# Antibody substitutions against a Streptomyces OmpA-like domain

Arginines and acidic side chains lie close together on this surface, with small nonpolar patches among them. A binder must cover those patches while compensating the charges it removes from water. The target was the OmpA-like peptidoglycan-associated outer membrane protein from Streptomyces, and the binder was an antibody Fv. All structures and binding effects came from computation rather than experiment.

Target sequence: MTHELQAEVLFSRDSARLGGSARSRIASIAREIEQRAATRVRVAGFTDDLGSSTHGDVLSKQRADAVRDVLASELRPTAITVESRGFGERHPVASNATEAGRMKNRRVEISFT

Starting Fv: VH: QVQLVQSGAEVKKPGASVKVSCKGSGYTFIYSIMHWVRQAPGQRLEWIGEIRPKTRKTKYNQKFKGRVTLTVDISASTAYMELSSLRSEDTAVYYCARDPGGGYADIWGQGTLVTVSS VL: DVVMTQSPLSLPVTPGEPASISCRSSQSLLFSPNVNALNWYLQKPGQSPQLLIYGASNRASGVPDRFSGSGSGTDFTLKISRVEAEDVGVYYCMQSDERPYTFGQGTKVEIK

The predicted pose of the binder on its target:
């Protein structure tokens, strides 16, 4: 099961700080993780190709970590493993040639099994 | 340019400890993960563990349980691997390797040969 | 531990000809739906490993386009479209999906 969350919905521009509505959305996903008895949760952060590759690596990791931290705080103490990674501008899902495509690439993916 | 420079070769007796250093340059040390990997003569590469310099959080391959310690000196941009209770089968080249956060090491140190012989 | 199995283990090649190396994992390496935690390294004689391919199919910076990676889940392939003399060495696949991270046995590519 995978949830794809756009960075503009979750974070301020060029930031890893989560807003209140973003926290509520992530808490809802945490409840679904528990309902499905998932044991493995992965959080992947991505950017578009604008700016330096190094900045994208740092920002994507910080964003994935922020989402992971909310998930971990909402999940009951169990054997659920939550891991986060930043992939920067690697693995685009849409063309970086347009703003619409770049907006799709600026995302966090939450996967659980 | 991103570069990792390791300390020189070591010769040790069984039961001793070794500490290998790895100095990083050309990147912001605290934002990358440092991995340690070894290769015994004629053998495949073997992951030892990782350290996140910002938090100093470590994860270890349980094969080395209780014998390996990974540390960092952030001010010197240097990572350390200490392996204790050395055995002859610990003879290997030890590498540090930088991971920008995606689970792959893109820059490797030159390697440090550790020879354990009686 | 996730077991990584490479084939062949020895691959003599004629320069200019294609080469192909297979890597299998004992479990799926999908970190997320679009990211396989499978990487390929080349270790040239006397050198440190160097990254060729990350995420199953993405060439690392500076790697020639004659190298390509494919596959997903448990089955992966590294291809060299035209082998050059500088491509000799040992090729390793490596999984970084679950700790401990593990490598394949290596495939020694050499000029025949």
């Amino acid at each position: 099961m995978t949830h794809e969350l756009q960075a503009e919905v979750l974070f301020s521009r060029d930031s890893a700080r989560l807003g209140g509505s973003a926290r509520s959305r992530i808490a809802s996903i945490a409840r679904e993780i528990e309902q499905r008895a998932a044991t493995r949760v992965r959080v992947a952060g991505f950017t578009d190709d604008l700016g330096s590759s190094t900045h994208g690596d740092v920002l994507s990791k910080q964003r994935a970590d922020a989402v992971r931290d909310v998930l971990a705080s909402e999940l009951r103490p169990t054997a659920i493993t939550v891991e986060s990674r930043g992939f920067g501008e690697r693995h685009p899902v849409a063309s970086n040639a347009t703003e619409a495509g770049r907006m799709k690439n600026r995302r966090v993916e939450i996967s659980f099994t | 340019q991103v570069q990792l420079v390791q300390s020189g070769a070591e010769v040790k007796k069984p039961g001793a400890s070794v500490k290998v250093s790895c100095k990083g340059s050309g990147y912001t040390f605290i934002y990358s993960i440092m991995h340690w990997v070894r290769q015994a003569p004629g053998q495949r590469l073997e992951w030892i563990g990782e350290i996140r310099p910002k938090t100093r959080k470590t994860k270890y391959n349980q094969k080395f349980k209780g014998r390996v310690t990974l540390t960092v000196d952030i001010s010197a941009s240097t990572a350390y691997m200490e392996l204790s209770s050395l055995r002859s089968e610990d003879t290997a080249v030890y590498y540090c390797a930088r991971d920008p956060g995606g689970g792959y090491a893109d820059i490797w140190g030159q390697g440090t040969l550790v020879t354990v012989s009686s | 531990d996730v077991v990584m199995t490479q084939s062949p283990l020895s691959l003599p090649v004629t320069p200019g000809e294609p080469a192909s190396i297979s890597c299998r994992s004992s479990q799926s390496l999908l970190f997320s739906p679009n990211v396989n935690a499978l990487n390929w390294y080349l270790q040239k004689p006397g050198q440190s490993p160097q990254l060729l391919i990350y995420g199953a199919s993405n060439r690392a910076s500076g790697v020639p386009d004659r190298f390509s990676g494919s596959g997903s889940g448990t089955d992966f392939t590294l291809k060299i479209s035209r082998v050059e003399a500088e491509d000799v060495g040992v090729y390793y696949c490596m999984q970084s999906d679950e700790r401990p991270y593990t490598f394949g046995q290596g495939t020694k590519v050499e000029i025949k």

Binder residues are marked VH or VL, and unmarked residues belong to the target. Numbering is sequential along each chain, not an antibody scheme.

## 1. VL R99F

The predicted effect of VL R99F on binding, judged against the starting design, was a large reduction. VL R99 had formed a salt bridge with E83, despite lying near the like-charged R85. Phenylalanine cannot pair with a carboxylate, a plausible cause, although the variant could not be placed reliably on the target.

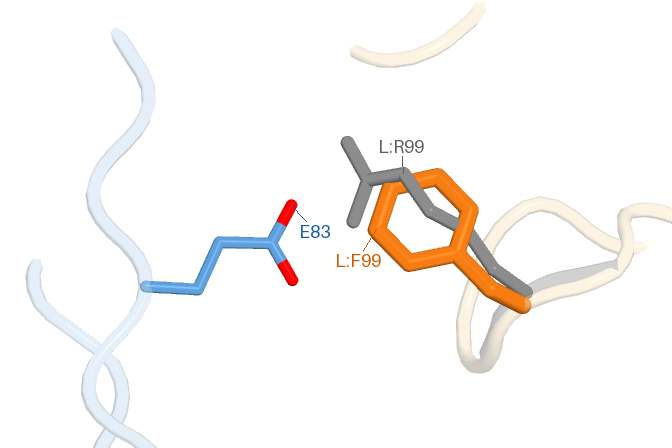
VL R99F near E83, overlaid on the earlier pose, with the old side chain gray, the new one orange and target residues blue. Here and below, any dashes link polar atoms that lie close in one sampled model; the description keeps to bonds found in a majority of the models.

## 2. VL F31S and VL S32A

Together, VL F31S and VL S32A sharply decreased predicted affinity. In CDR-L1, VL F31 had rested against R42, E83, R85 and F87, while VL S32 grazed A44, E109 and S111. No dependable pose emerged, and the pair's effects could not be separated here. The starting design remained the current lead.

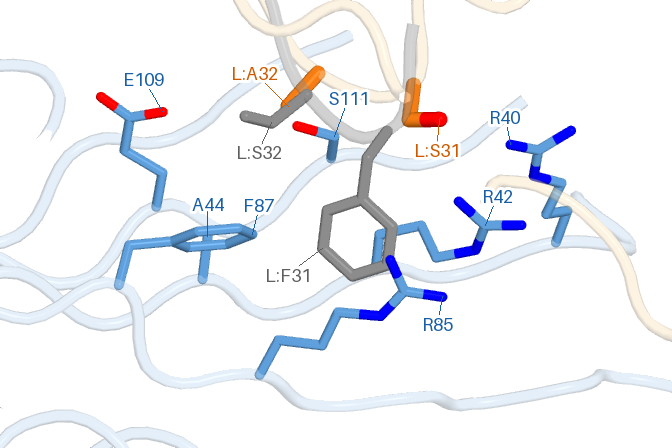
VL F31S and VL S32A overlaid on the earlier pose, near R42, A44, R85, F87 and E109.

## 3. VL S32I

With VL S32I, the modelled association seemed to improve. Isoleucine settled against A44, F46, E109 and S111, where serine had made only glancing contact, although VL P33 left T2. The larger nonpolar side chain probably covered this strand surface more fully. This design became the current lead.

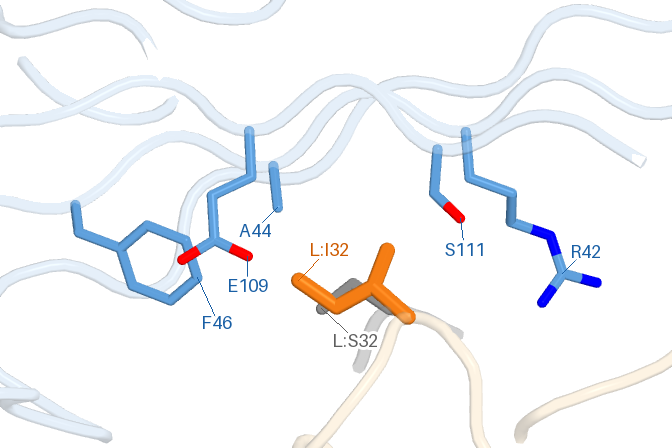
VL S32I beside A44, F46, E109 and S111.

## 4. VL F31S

Given VL F31S alone, binding was expected to be greatly diminished. VL F31 had lain against R42, E83, R85 and F87, with a backbone hydrogen bond to R42. The variant's placement was uncertain, but the isolated loss suggested that serine was too small to replace the ring's broad contact.

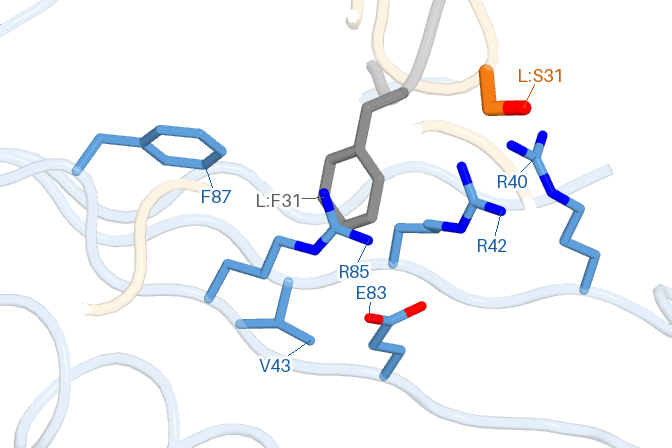
VL F31S overlaid on the earlier pose, among R42, E83, R85 and F87.

## 5. VL E98Y and VL Y101E

The set VL E98Y and VL Y101E was predicted to underperform the current lead by a wide margin. VL Y98 contacted and hydrogen-bonded to R85, but the former glutamate's salt bridge with R40 disappeared. VL E101 lost the tyrosine's bond to R85 and found no lasting partner, while VL I32 left E109 and S111. Exchanging the acid and the ring within CDR-L3 apparently did not preserve their roles.

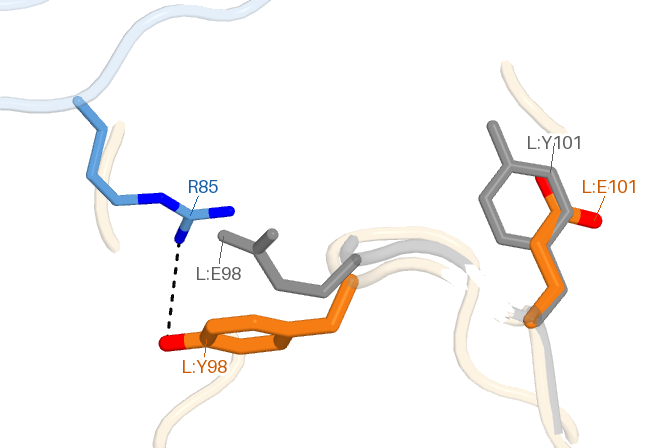
VL E98Y and VL Y101E near R85, with the old binder overlaid on the new pose.

## 6. VH G102K and VL N58E

The computed effect of VH G102K with VL N58E was a large reduction in binding. VH G102 had shared a backbone hydrogen bond with G86, and VL N58 had brushed H91. Neither replacement held a contact, and the Fv adopted a different pose. Lysine may have disturbed a close backbone approach, but neither substitution was tested alone.

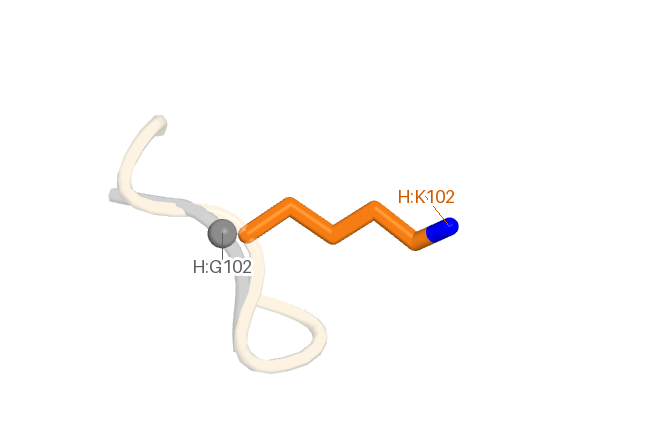
VH G102K, with the old binder overlaid on the new pose and no target residue close enough to draw.

## 7. VH G103W and VL F31Q

Within the binder, VH G103W and VL F31Q greatly decreased predicted affinity. Where glycine had skimmed R85, VH W103 lay against R85 and F87 and hydrogen-bonded to the G86 backbone. VH R52 also gained a salt bridge with D65. VL Q31 bonded to R85 but lacked the ring's packing, and VL I32 left E109 and S111. The added contacts apparently did not offset these losses.

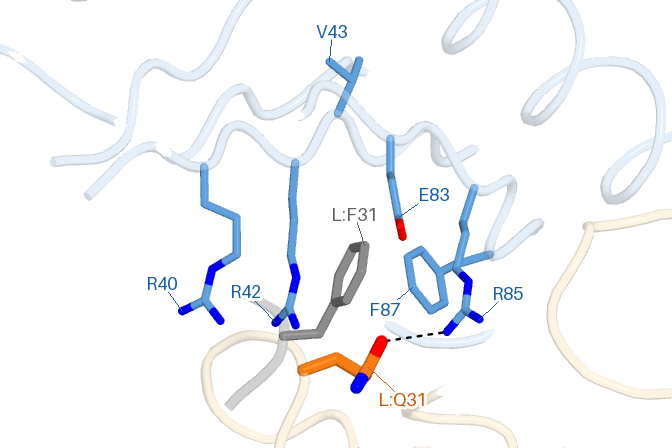
VL F31Q among R42, E83, R85 and F87.

## 8. VH G101Q and VL F31Y

With VH G101Q and VL F31Y, the modelled association seemed to deteriorate severely. VH Q101 kept the backbone bond to G86 and reached D57, while VL Y31 retained the ring's contacts except E83. Elsewhere, VH Y31 left V58, and VL I32 left E109 and S111. These modest shifts did not clearly explain so large a loss.

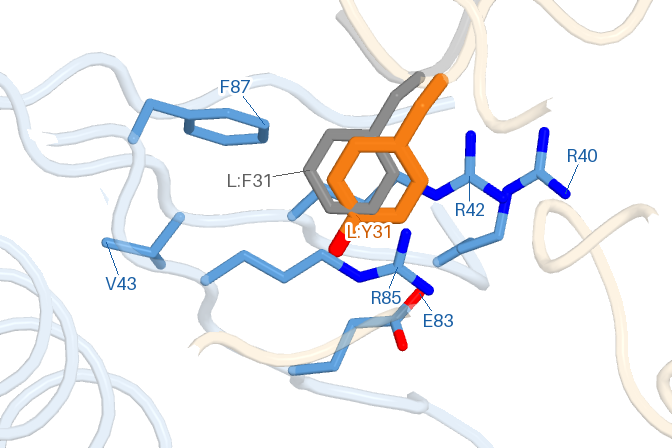
VL F31Y among R42, E83, R85 and F87.

## 9. VL D97Y

Given VL D97Y, binding was expected to be diminished. The aspartate had formed salt bridges with R40 and R42. Tyrosine hydrogen-bonded to R40 and leaned on R42, but a neutral ring probably compensated these arginines less well. VL Y101 also lost its bond to R85. Design 3 remained the current lead.

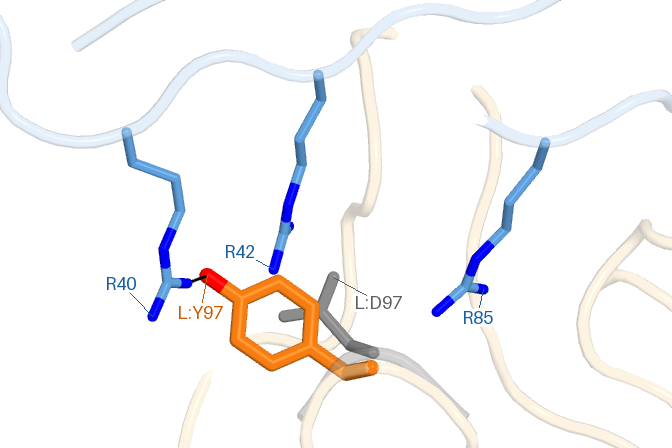
VL D97Y beside R40, R42 and R85.

## 10. VH P100R and VH Y104E

The set VH P100R and VH Y104E was predicted to outperform the current lead. In CDR-H3, proline had simply rested against D57, whereas VH R100 formed a salt bridge with it, despite approaching R90. VH E104 replaced tyrosine's faint contact with R90 by a salt bridge, hydrogen-bonded to H91 and touched F87. Charge matching probably helped, though neither substitution was isolated. Both were carried forward.

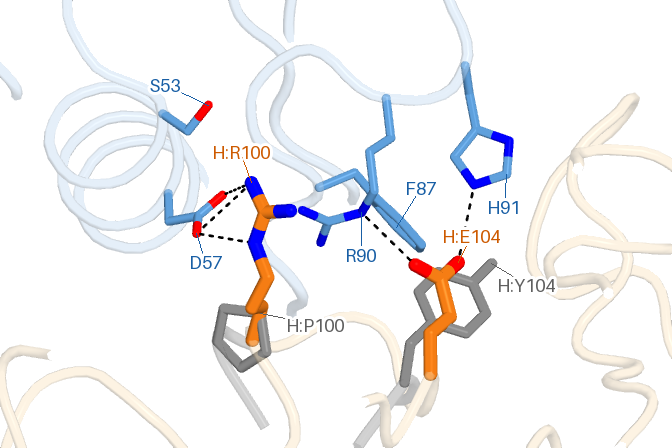
VH P100R and VH Y104E with D57, F87, R90 and H91.

## 11. VH M34I and VL P33I

The predicted effect of VH M34I with VL P33I was roughly neutral. VH position 34 had no persistent target contact in either form, and VL I33 met T2 as proline had. VL N34 gained contacts with V93 and E109, while VL I32 exchanged F46 for I110. Neither substitution was kept.

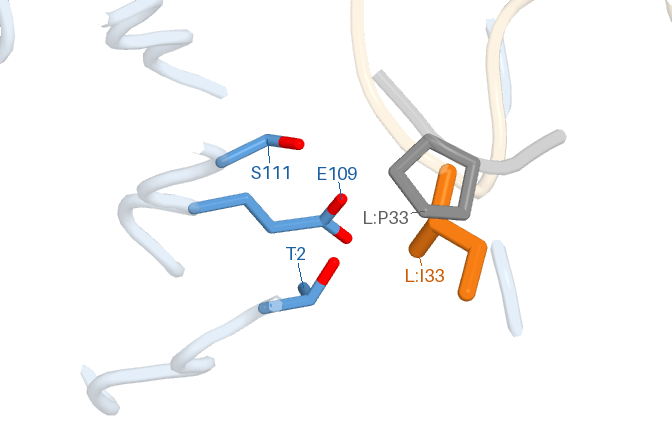
VL P33I near T2, E109 and S111.

## 12. VL N58Y

The VL N58Y change did not appreciably alter predicted affinity. Asparagine had only brushed H91, whereas tyrosine lay against both H91 and P92. The extra loop contact brought no evident benefit in this background, and design 10 remained the current lead.

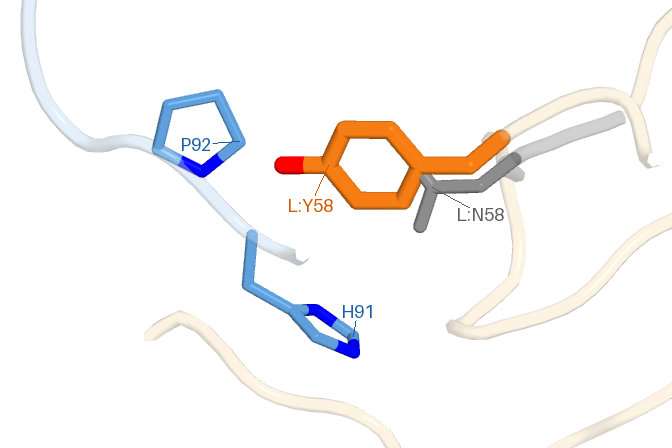
VL N58Y beside H91 and P92.

## 13. VL I32L and VL S96T

With VL I32L and VL S96T, the modelled association seemed to hold. Leucine covered A44, F46 and E109 but not S111, and threonine preserved the backbone bond to R85. Nearby VL residues gained backbone bonds to R40 and R42. These conservative substitutions appeared tolerated together but were not kept.

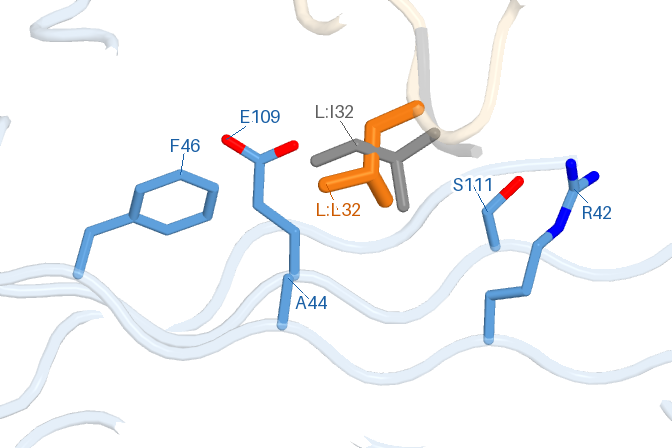
VL I32L beside A44, F46, E109 and S111.

## 14. VL I32S and VL N58Y

Given VL I32S and VL N58Y, binding was expected to improve. Serine exchanged isoleucine's broader packing for a hydrogen bond to E109. VL Y58 lay against H91 and P92 and hydrogen-bonded to the P92 backbone. VL F31 also reached A44, VL P33 reached E109, and VL N34 bonded to E4.

This design became the current lead. It differed from design 12 only by the serine, although isoleucine had been favored in design 3, so the preference at VL position 32 probably depended on the surrounding interface.

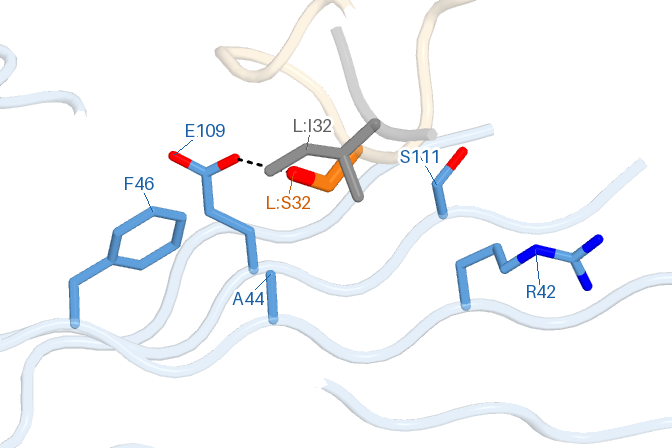
VL I32S beside A44, F46, E109 and S111.

## 15. VH R100D and VL Y58N

The set VH R100D and VL Y58N was predicted to underperform the current lead. VH D100 put a negative charge beside D57, where arginine had formed a salt bridge. VL N58 lost P92 and kept only a light touch on H91. Repulsion and lost contact could both have contributed, and neither substitution was kept.

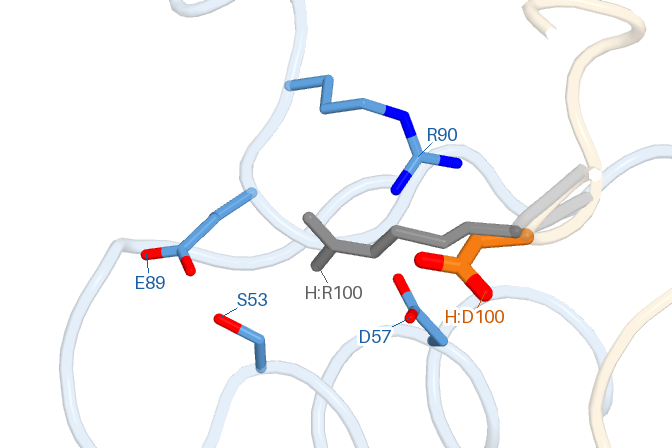
VH R100D near S53, D57, E89 and R90.

## The resulting Fv

Design 14 was the best overall, with a confidently modelled interface and far better predicted binding than the start. It carried VH P100R, VH Y104E and VL N58Y, with VL position 32 back at its original serine.

Final sequence: VH: QVQLVQSGAEVKKPGASVKVSCKGSGYTFIYSIMHWVRQAPGQRLEWIGEIRPKTRKTKYNQKFKGRVTLTVDISASTAYMELSSLRSEDTAVYYCARDRGGGEADIWGQGTLVTVSS VL: DVVMTQSPLSLPVTPGEPASISCRSSQSLLFSPNVNALNWYLQKPGQSPQLLIYGASYRASGVPDRFSGSGSGTDFTLKISRVEAEDVGVYYCMQSDERPYTFGQGTKVEIK

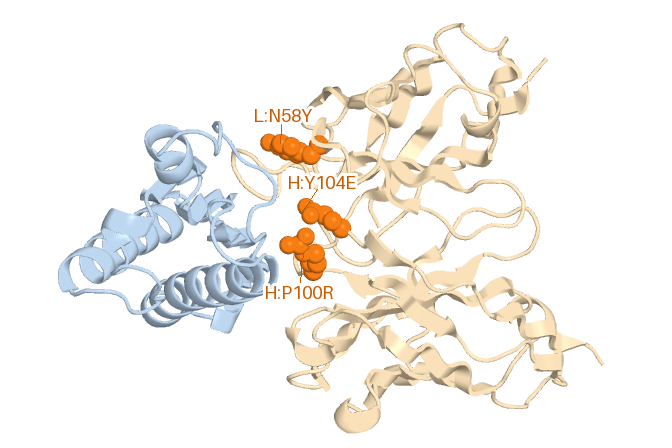
The whole final complex, with the target pale blue, the binder pale orange and side chains differing from the start as orange spheres.

## What this target wants

The predictions favored a phenylalanine surrounded by matched charges. VL F31 covered R42, A44, E83, R85 and F87, and every design replacing it fared far worse, although only serine was tested alone. Nearby, they favored acidic VL D97 facing R40 and basic VL R99 facing E83. In CDR-H3, basic VH R100 and acidic VH E104 were favored as a pair, opposite D57 and R90.

Other preferences depended on context. VL position 32 accommodated an aliphatic side chain over A44 and F46, but the best combination had serine bonding to E109 and VL Y58 against H91 and P92.

The predictions argued against replacing VL D97 or VL R99 with the aromatics tried. Paired substitutions also cautioned, less directly, against swapping VL E98 and VL Y101, enlarging the glycines at VH positions 101 to 103, or placing an acid beside D57.